The binder covers a patch of a gamma-glutamylcyclotransferase from Alphaproteobacteria where short helices meet proline-containing loops and neighbouring strands. This surface mixes aromatic rings with charged side chains.

Target sequence: MSGAEQFLFACGSFQKEAVQERVFGHRLSGKPDALVGYRREPFVQPSTDASERVDGMVFRVTDADLAAADAYEPPNYRRSVVKTASGVLAWVYLRQI

Starting binder, an 89-residue miniprotein: DQKPIQALRKEVLEFKEKSTKAFVKTNLTEEEKEKFRKKARKYFKKRAIKYLGEKDAEIVKDDVLSWLKVIFYEIEQEAEKIKKELANQ

In silico complex, binder last:
Amino acid sequence: MSGAEQFLFACGSFQKEAVQERVFGHRLSGKPDALVGYRREPFVQPSTDASERVDGMVFRVTDADLAAADAYEPPNYRRSVVKTASGVLAWVYLRQI
Amino acid sequence: DQKPIQALRKEVLEFKEKSTKAFVKTNLTEEEKEKFRKKARKYFKKRAIKYLGEKDAEIVKDDVLSWLKVIFYEIEQEAEKIKKELANQ
């Protein structure tokens, strides 16, 4: 079966149902998760303090959902795969330096 | 269709570039910086409505504020770096 499940970690606006409807055309199914070794301020980024974490949600997404997110995100953000605190391999949009 | 949001983001990035140049030329107080940030938030709230309409602008309002937060940080960091480079010449 095509349509292999992919996951998106979000700690900002993609957690909001109104944003999901606007960007993806539907609501996403998700559960709480976190990025360990990351800090939120001034933007989400790896931290030198391995004990820091950013709380958020992991959502089940399709390739079409990822294409819509790519078009929505700023051009200076790119998605990367990270392993979440729960062990899920998920995409996250990170500001490129 | 994400073209209106992308056009708004382009304006925000252009604003960042112009503002960085202005910050290099001056030493603003924290009060003056906060006035600058408030003015920018008001301006881009109106621009978001122009590009997206009132309903969609409200939906993405927190994203616009988040973009501005990041560029305010970048403006100050980039301007300070440039000022230091000029002081060393």

The binder's first helix lies along the target's Ala71 to Pro75, while its third runs from the target's Arg22 past Tyr72 to Phe43 and Arg95. All structures and effects on binding here are computed from a model's assessment of the interface, and none is measured.

## Round 1: positions 69 and 74

What happens if the binder's third helix changes lysine 69 to serine and glutamate 74 to glutamine?

Prediction: Binding is weaker, so the starting design remains the current lead. Salt bridges to the target's Glu41 and Arg95 vanish, and Gln74 only grazes its Pro75 and Asn76. The lost charge pairing probably matters, though neither swap can be singled out.

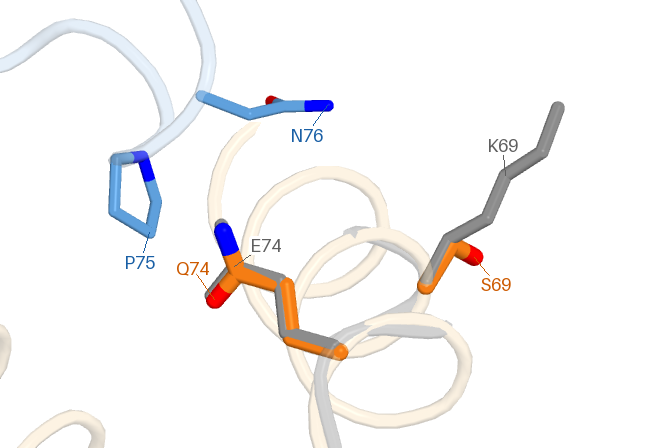
Lysine 69 to serine and glutamate 74 to glutamine near target Pro75 and Asn76, with old side chains gray, new ones orange and target residues blue. Throughout, dashed lines are the polar contacts of just the one model drawn; the text counts only contacts that most of the models share.

## Round 2: position 70

How does valine 70 to tyrosine fare in the same helix?

Prediction: Binding is about the same, and valine stays. Tyrosine keeps the contact with the target's Phe43, reaches Arg95 and hydrogen-bonds to the Pro42 backbone. However, the binder's Tyr73 loses its hold on Pro42 and Phe43, which may cancel the gain.

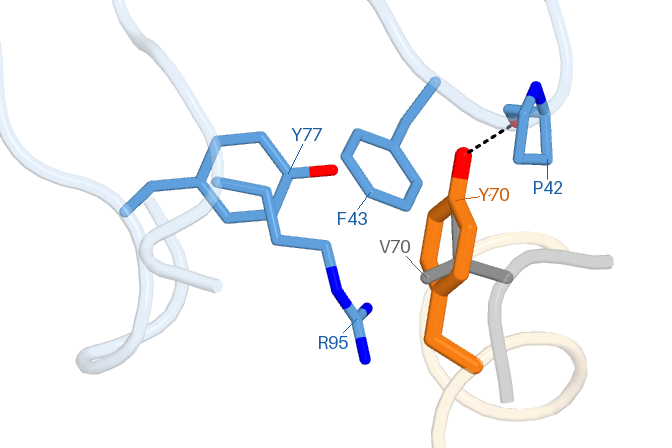
Valine 70 to tyrosine, with target Pro42, Phe43 and Arg95.

## Round 3: position 74

What about shortening glutamate 74 to aspartate?

Prediction: Binding hardly changes, so glutamate is retained. Aspartate rests less against the target's Arg95 but still forms the salt bridge, suggesting that either acid has enough reach.

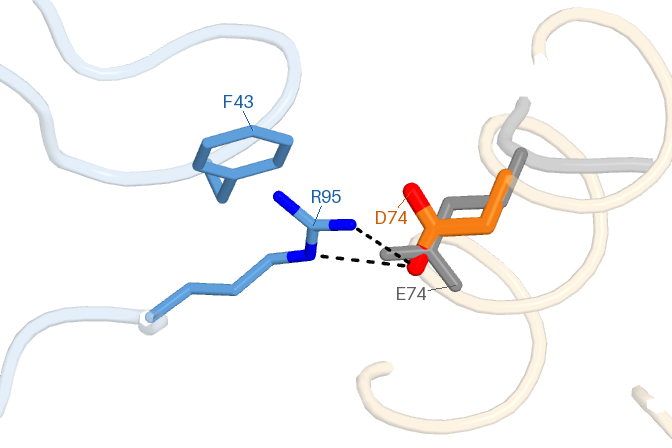
Glutamate 74 to aspartate, with target Phe43 and Arg95.

## Round 4: position 2

What does glutamine 2 to glutamate do in the binder's opening loop?

Prediction: Binding is stronger, and this becomes the current lead. A hydrogen bond to the target's Arg22 becomes a salt bridge, and the side chain now touches Tyr72 as well as Ala71. The binder's Gln6 also gains hydrogen bonds to the target's backbone. Matching arginine's positive charge plausibly anchors this end.

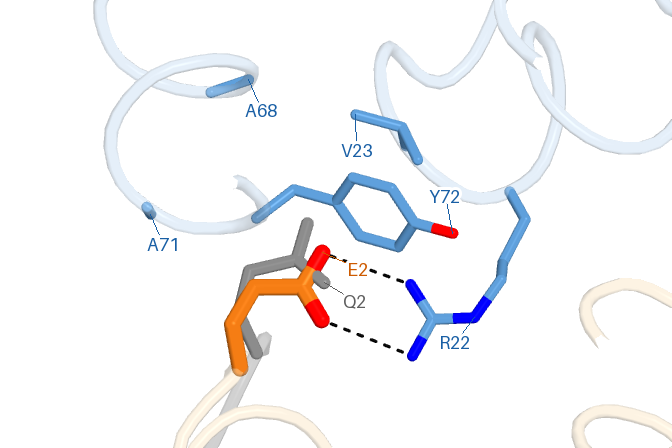
Glutamine 2 to glutamate, with target Arg22, Ala71 and Tyr72.

## Round 5: position 9

How does the first helix respond to the charge reversal arginine 9 to glutamate?

Prediction: The variant is a better predicted binder and takes the lead. Arginine hydrogen-bonded to the target's Tyr72 backbone and touched Glu73 and Pro74, whereas glutamate lies against Pro74 and Pro75. The binder's Leu13 and Trp67 also settle onto these prolines, perhaps outweighing hydrogen bonds lost at positions 6 and 9.

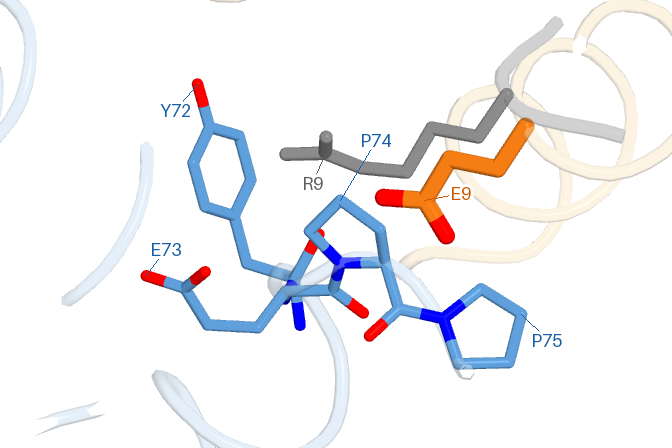
Arginine 9 to glutamate, with target Tyr72 through Pro75.

## Round 6: position 9

And if we trim glutamate 9 to alanine?

Prediction: The swap is predicted to diminish binding and is dropped. Alanine reaches the target's Pro74 but not Pro75, and the binder's Glu2 loses its salt bridge to Arg22. A methyl group may be too short to span the prolines.

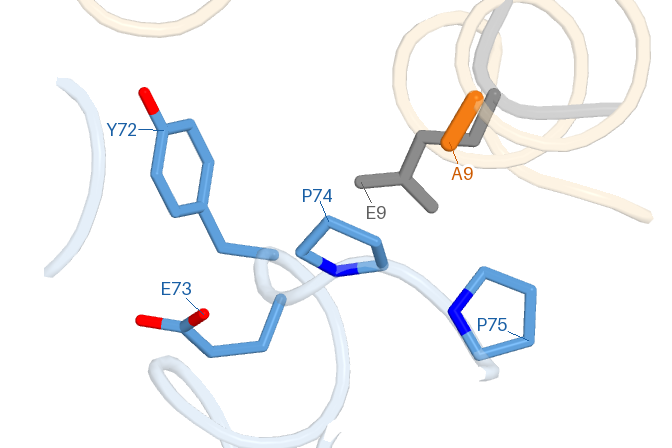
Glutamate 9 to alanine, with target Pro74 and Pro75.

## Round 7: position 5

What follows from isoleucine 5 to methionine in the first helix?

Prediction: Binding is essentially unchanged, and isoleucine stays. Both side chains lean on the target's Tyr72, which appears to accept a branched or an unbranched hydrophobic partner here.

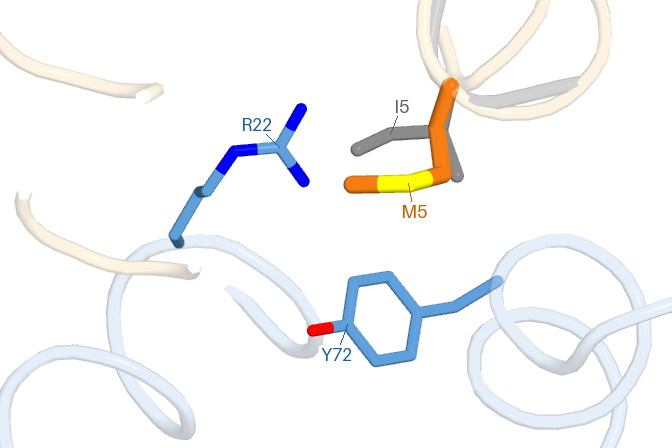
Isoleucine 5 to methionine, with target Arg22 and Tyr72.

## Round 8: position 59

How does the third helix take isoleucine 59 to tryptophan?

Prediction: Binding is far weaker, so the lead stands. Isoleucine nestles against the target's Ala18, Val19 and Arg22, while tryptophan leaves Ala18 and extends to Val23 and Tyr72. The binder's Val60 loses Tyr72 and its Glu2 loses Arg22, suggesting that the bulky ring displaces its neighbours.

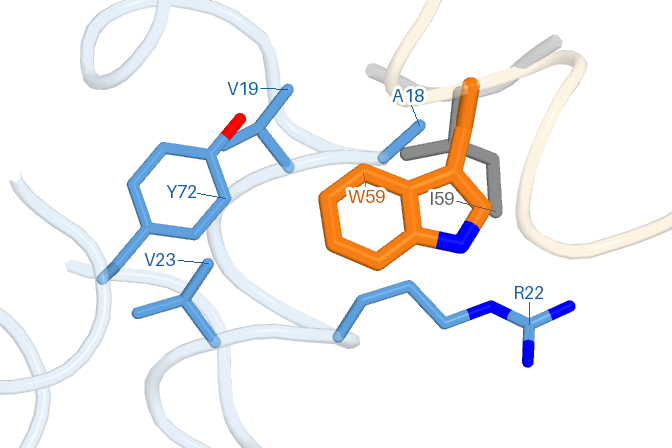
Isoleucine 59 to tryptophan, with target Ala18, Val19, Arg22, Val23 and Tyr72.

## Round 9: position 73

Farther along that helix, what does tyrosine 73 to histidine do?

Prediction: This is a poorer predicted binder and is set aside. Tyrosine touches the target's Pro42 and Phe43, but histidine keeps only Pro42. Its smaller, more polar ring probably covers this hydrophobic spot less well.

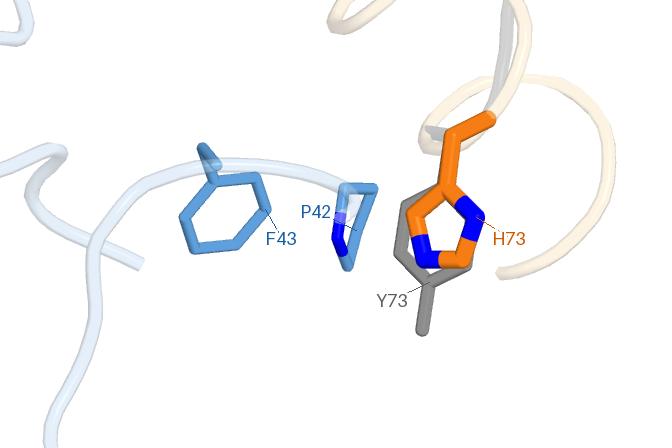
Tyrosine 73 to histidine, with target Pro42 and Phe43.

## Round 10: positions 9 and 67

What if we combine glutamate 9 to arginine with tryptophan 67 to tyrosine in the third helix?

Prediction: The pair is predicted to boost binding, and both swaps enter the current lead. Arg9 keeps contact with the target's Pro74 and Pro75 and hydrogen-bonds to the Tyr72 backbone, while the binder's Gln6 regains its bonds to Tyr72 and Glu73. Tyr67 touches Pro74, as tryptophan did.

This design differs from the round 4 lead only at position 67, so tyrosine is favored over tryptophan when Arg9 is present. The smaller ring may let arginine settle better.

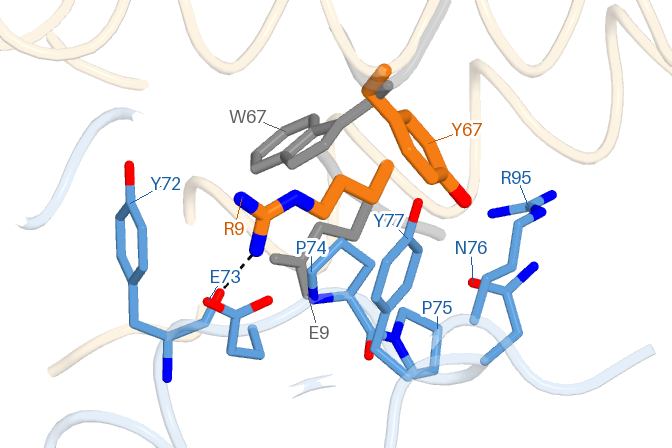
Glutamate 9 to arginine and tryptophan 67 to tyrosine, with target Tyr72 through Tyr77.

## Round 11: position 6

What is the effect of glutamine 6 to isoleucine in the first helix?

Prediction: Binding is weaker, and glutamine stays. Its amide hydrogen-bonds to the backbone of the target's Ala71, Tyr72 and Glu73. Isoleucine's side chain cannot form such bonds and finds no lasting contact, which likely explains the loss.

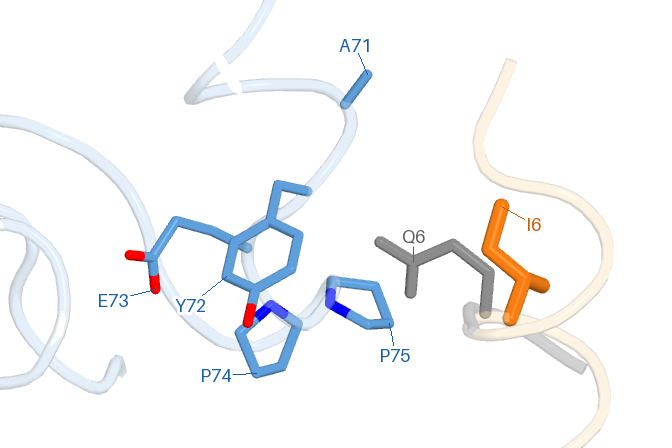
Glutamine 6 to isoleucine, with target Ala71, Tyr72 and Glu73.

## Round 12: position 62

What comes of aspartate 62 to alanine in the third helix?

Prediction: Binding holds about level, and aspartate is kept. The salt bridge to the target's Lys16 gives way to a faint touch, while the binder's Val60 picks up the target's Arg22. This particular bridge seems to contribute little.

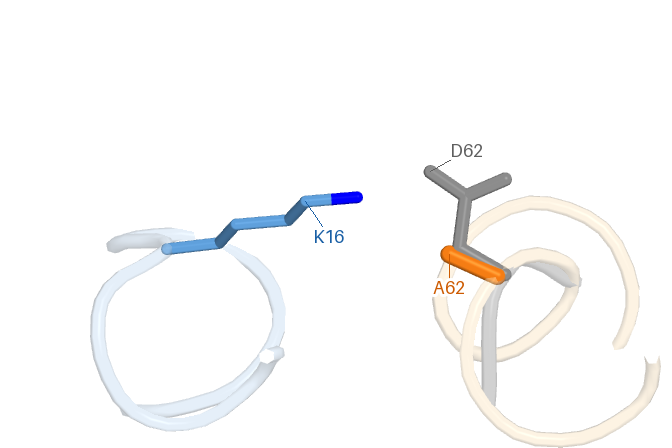
Aspartate 62 to alanine, with target Lys16.

## Round 13: positions 6 and 74

How do glutamine 6 to glutamate and glutamate 74 to arginine fare together?

Prediction: This is a far poorer predicted binder and is discarded. The model cannot place it reliably, so its contacts are unknown. Glutamate cannot donate hydrogen bonds to the target's backbone as glutamine did, and arginine could repel the target's Arg95. Either or both may be responsible.

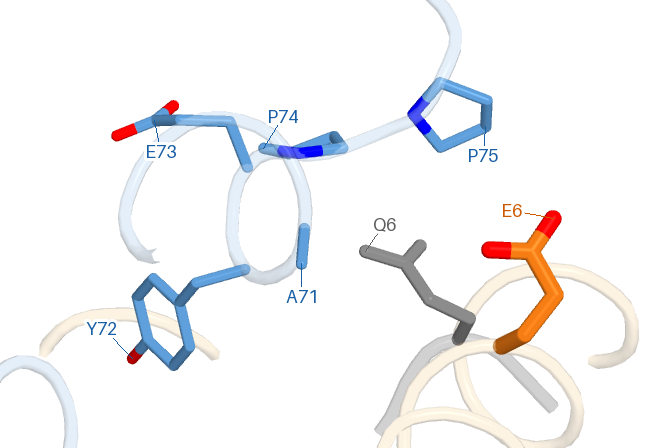
Glutamine 6 to glutamate, with the variant overlaid on the earlier pose beside target Ala71 through Pro75.

## Round 14: positions 2 and 62

What about glutamate 2 to leucine alongside aspartate 62 to alanine?

Prediction: Binding is weaker, and neither swap is kept. Leucine touches the target's Ala68 and Ala71 but gives up Tyr72 and the Arg22 salt bridge, while Ala62 again only brushes the target's Lys16. The binder's Gln6 also loses hydrogen bonds. Since the alanine swap alone made little difference, leucine is the likelier cause.

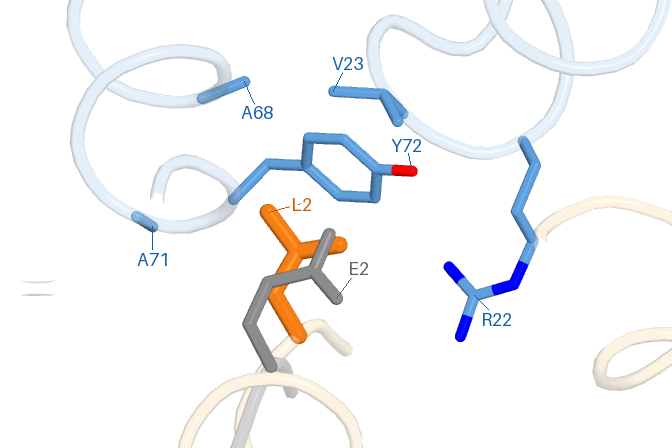
Glutamate 2 to leucine, with target Arg22, Ala68, Ala71 and Tyr72.

## Round 15: position 6

Where does glutamine 6 to tyrosine take us?

Prediction: The variant is expected to be a much weaker binder, so the lead stands. Tyrosine lies against the target's Pro75 and abandons the backbone bonds to Ala71, Tyr72 and Glu73. As with isoleucine, losing the amide probably hurts, and the ring's bulk may add to the cost.

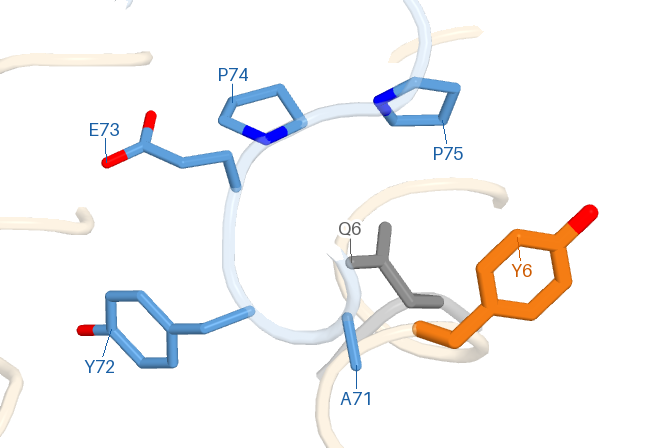
Glutamine 6 to tyrosine, with target Ala71 through Pro75.

## Round 16: positions 69 and 74

What results from lysine 69 to asparagine plus glutamate 74 to tyrosine?

Prediction: Binding is far weaker, and both swaps are dropped. Asn69 loses the target's Glu41. Tyr74 touches its Phe43 and Arg95, with a hydrogen bond to the latter replacing the salt bridge. As in round 1, both charge pairs disappear together, so their separate worth is unresolved.

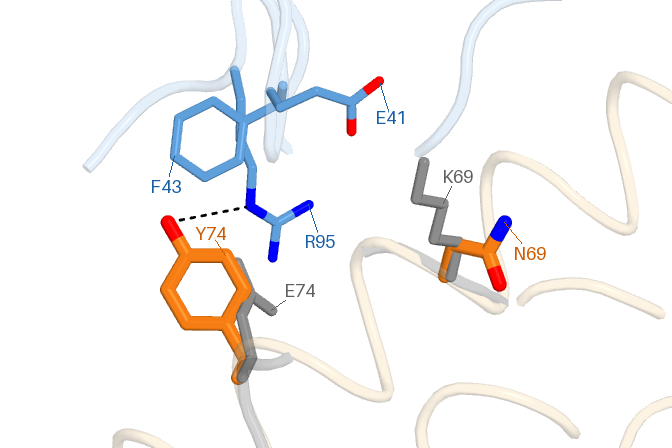
Lysine 69 to asparagine and glutamate 74 to tyrosine, with target Glu41, Phe43 and Arg95.

## Round 17: positions 41 and 70

What if arginine 41 to isoleucine, in the binder's second helix, accompanies valine 70 to threonine?

Prediction: This is expected to be a weaker binder and is not carried forward. Position 41 has no lasting target contact before or after. Threonine keeps the target's Phe43 but loses Arg95, and the binder's Lys69 lets go of the target's Glu41. Added polarity at position 70 could be responsible, but so could an indirect effect of position 41.

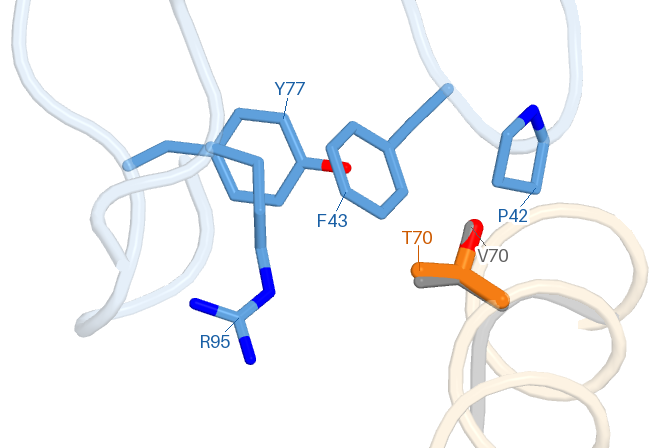
Valine 70 to threonine, with target Pro42, Phe43 and Arg95.

## Round 18: position 2

How does glutamate 2 to tyrosine compare with the current lead?

Prediction: Binding is weaker, so glutamate stays. Tyrosine spreads over the target's Val23, Ala68, Ala71 and Tyr72 and hydrogen-bonds to the Val23 backbone, but forfeits the Arg22 salt bridge. Together with glutamine and leucine, it suggests that charge matters more here than coverage.

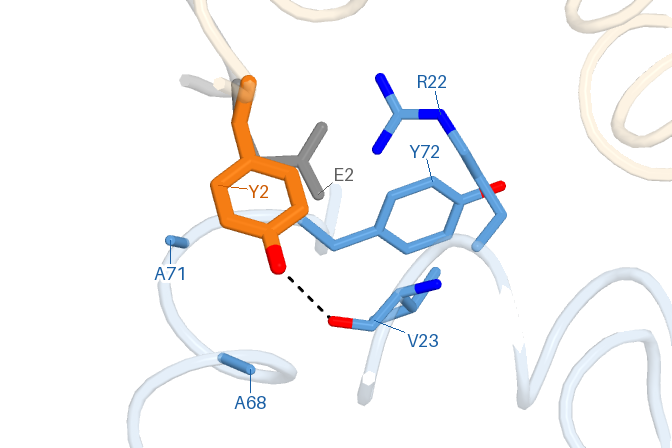
Glutamate 2 to tyrosine, with target Arg22, Val23, Ala68, Ala71 and Tyr72.

## What the target wants

The best design comes from round 10 and carries two net swaps, glutamine 2 to glutamate and tryptophan 67 to tyrosine. It is a far better predicted binder than the start, with a confidently modelled interface.

Final sequence: DEKPIQALRKEVLEFKEKSTKAFVKTNLTEEEKEKFRKKARKYFKKRAIKYLGEKDAEIVKDDVLSYLKVIFYEIEQEAEKIKKELANQ

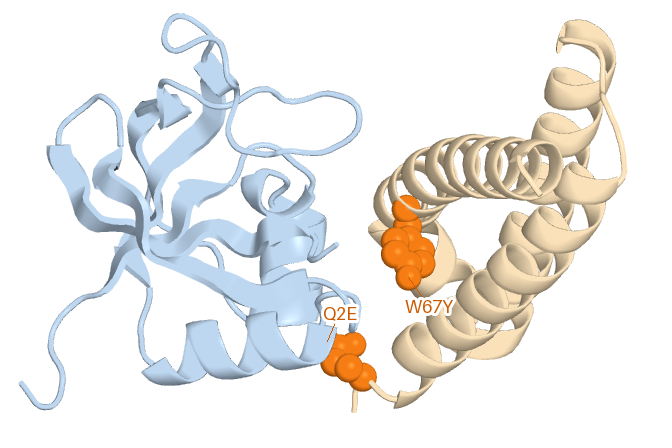
The final complex, with the target pale blue, the binder pale orange and side chains that differ from the start as orange spheres.

Near the start of the binder, the predictions favor glutamate at position 2 for the target's Arg22, a hydrophobic residue at 5 for its Tyr72, and glutamine at 6 for the backbone of Ala71 to Glu73. The target's Pro74 and Pro75 are best served by arginine at 9 paired with tyrosine at 67.

Along the third helix, they favor isoleucine at 59, valine or tyrosine at 70 against the target's Phe43, and tyrosine at 73 against its Pro42. Lysine at 69 and an acid at 74 match the target's Glu41 and Arg95, whereas the salt bridge from position 62 appears dispensable. The binder's Asp56, Val60 and Asp63 also engage the target's Arg22, Tyr72 and Ser13, but were never varied.

The predictions argue against uncharged residues at 2, replacing the amide at 6, alanine at 9, tryptophan's bulk at 59, histidine at 73, and removing the charges at 69 and 74 together.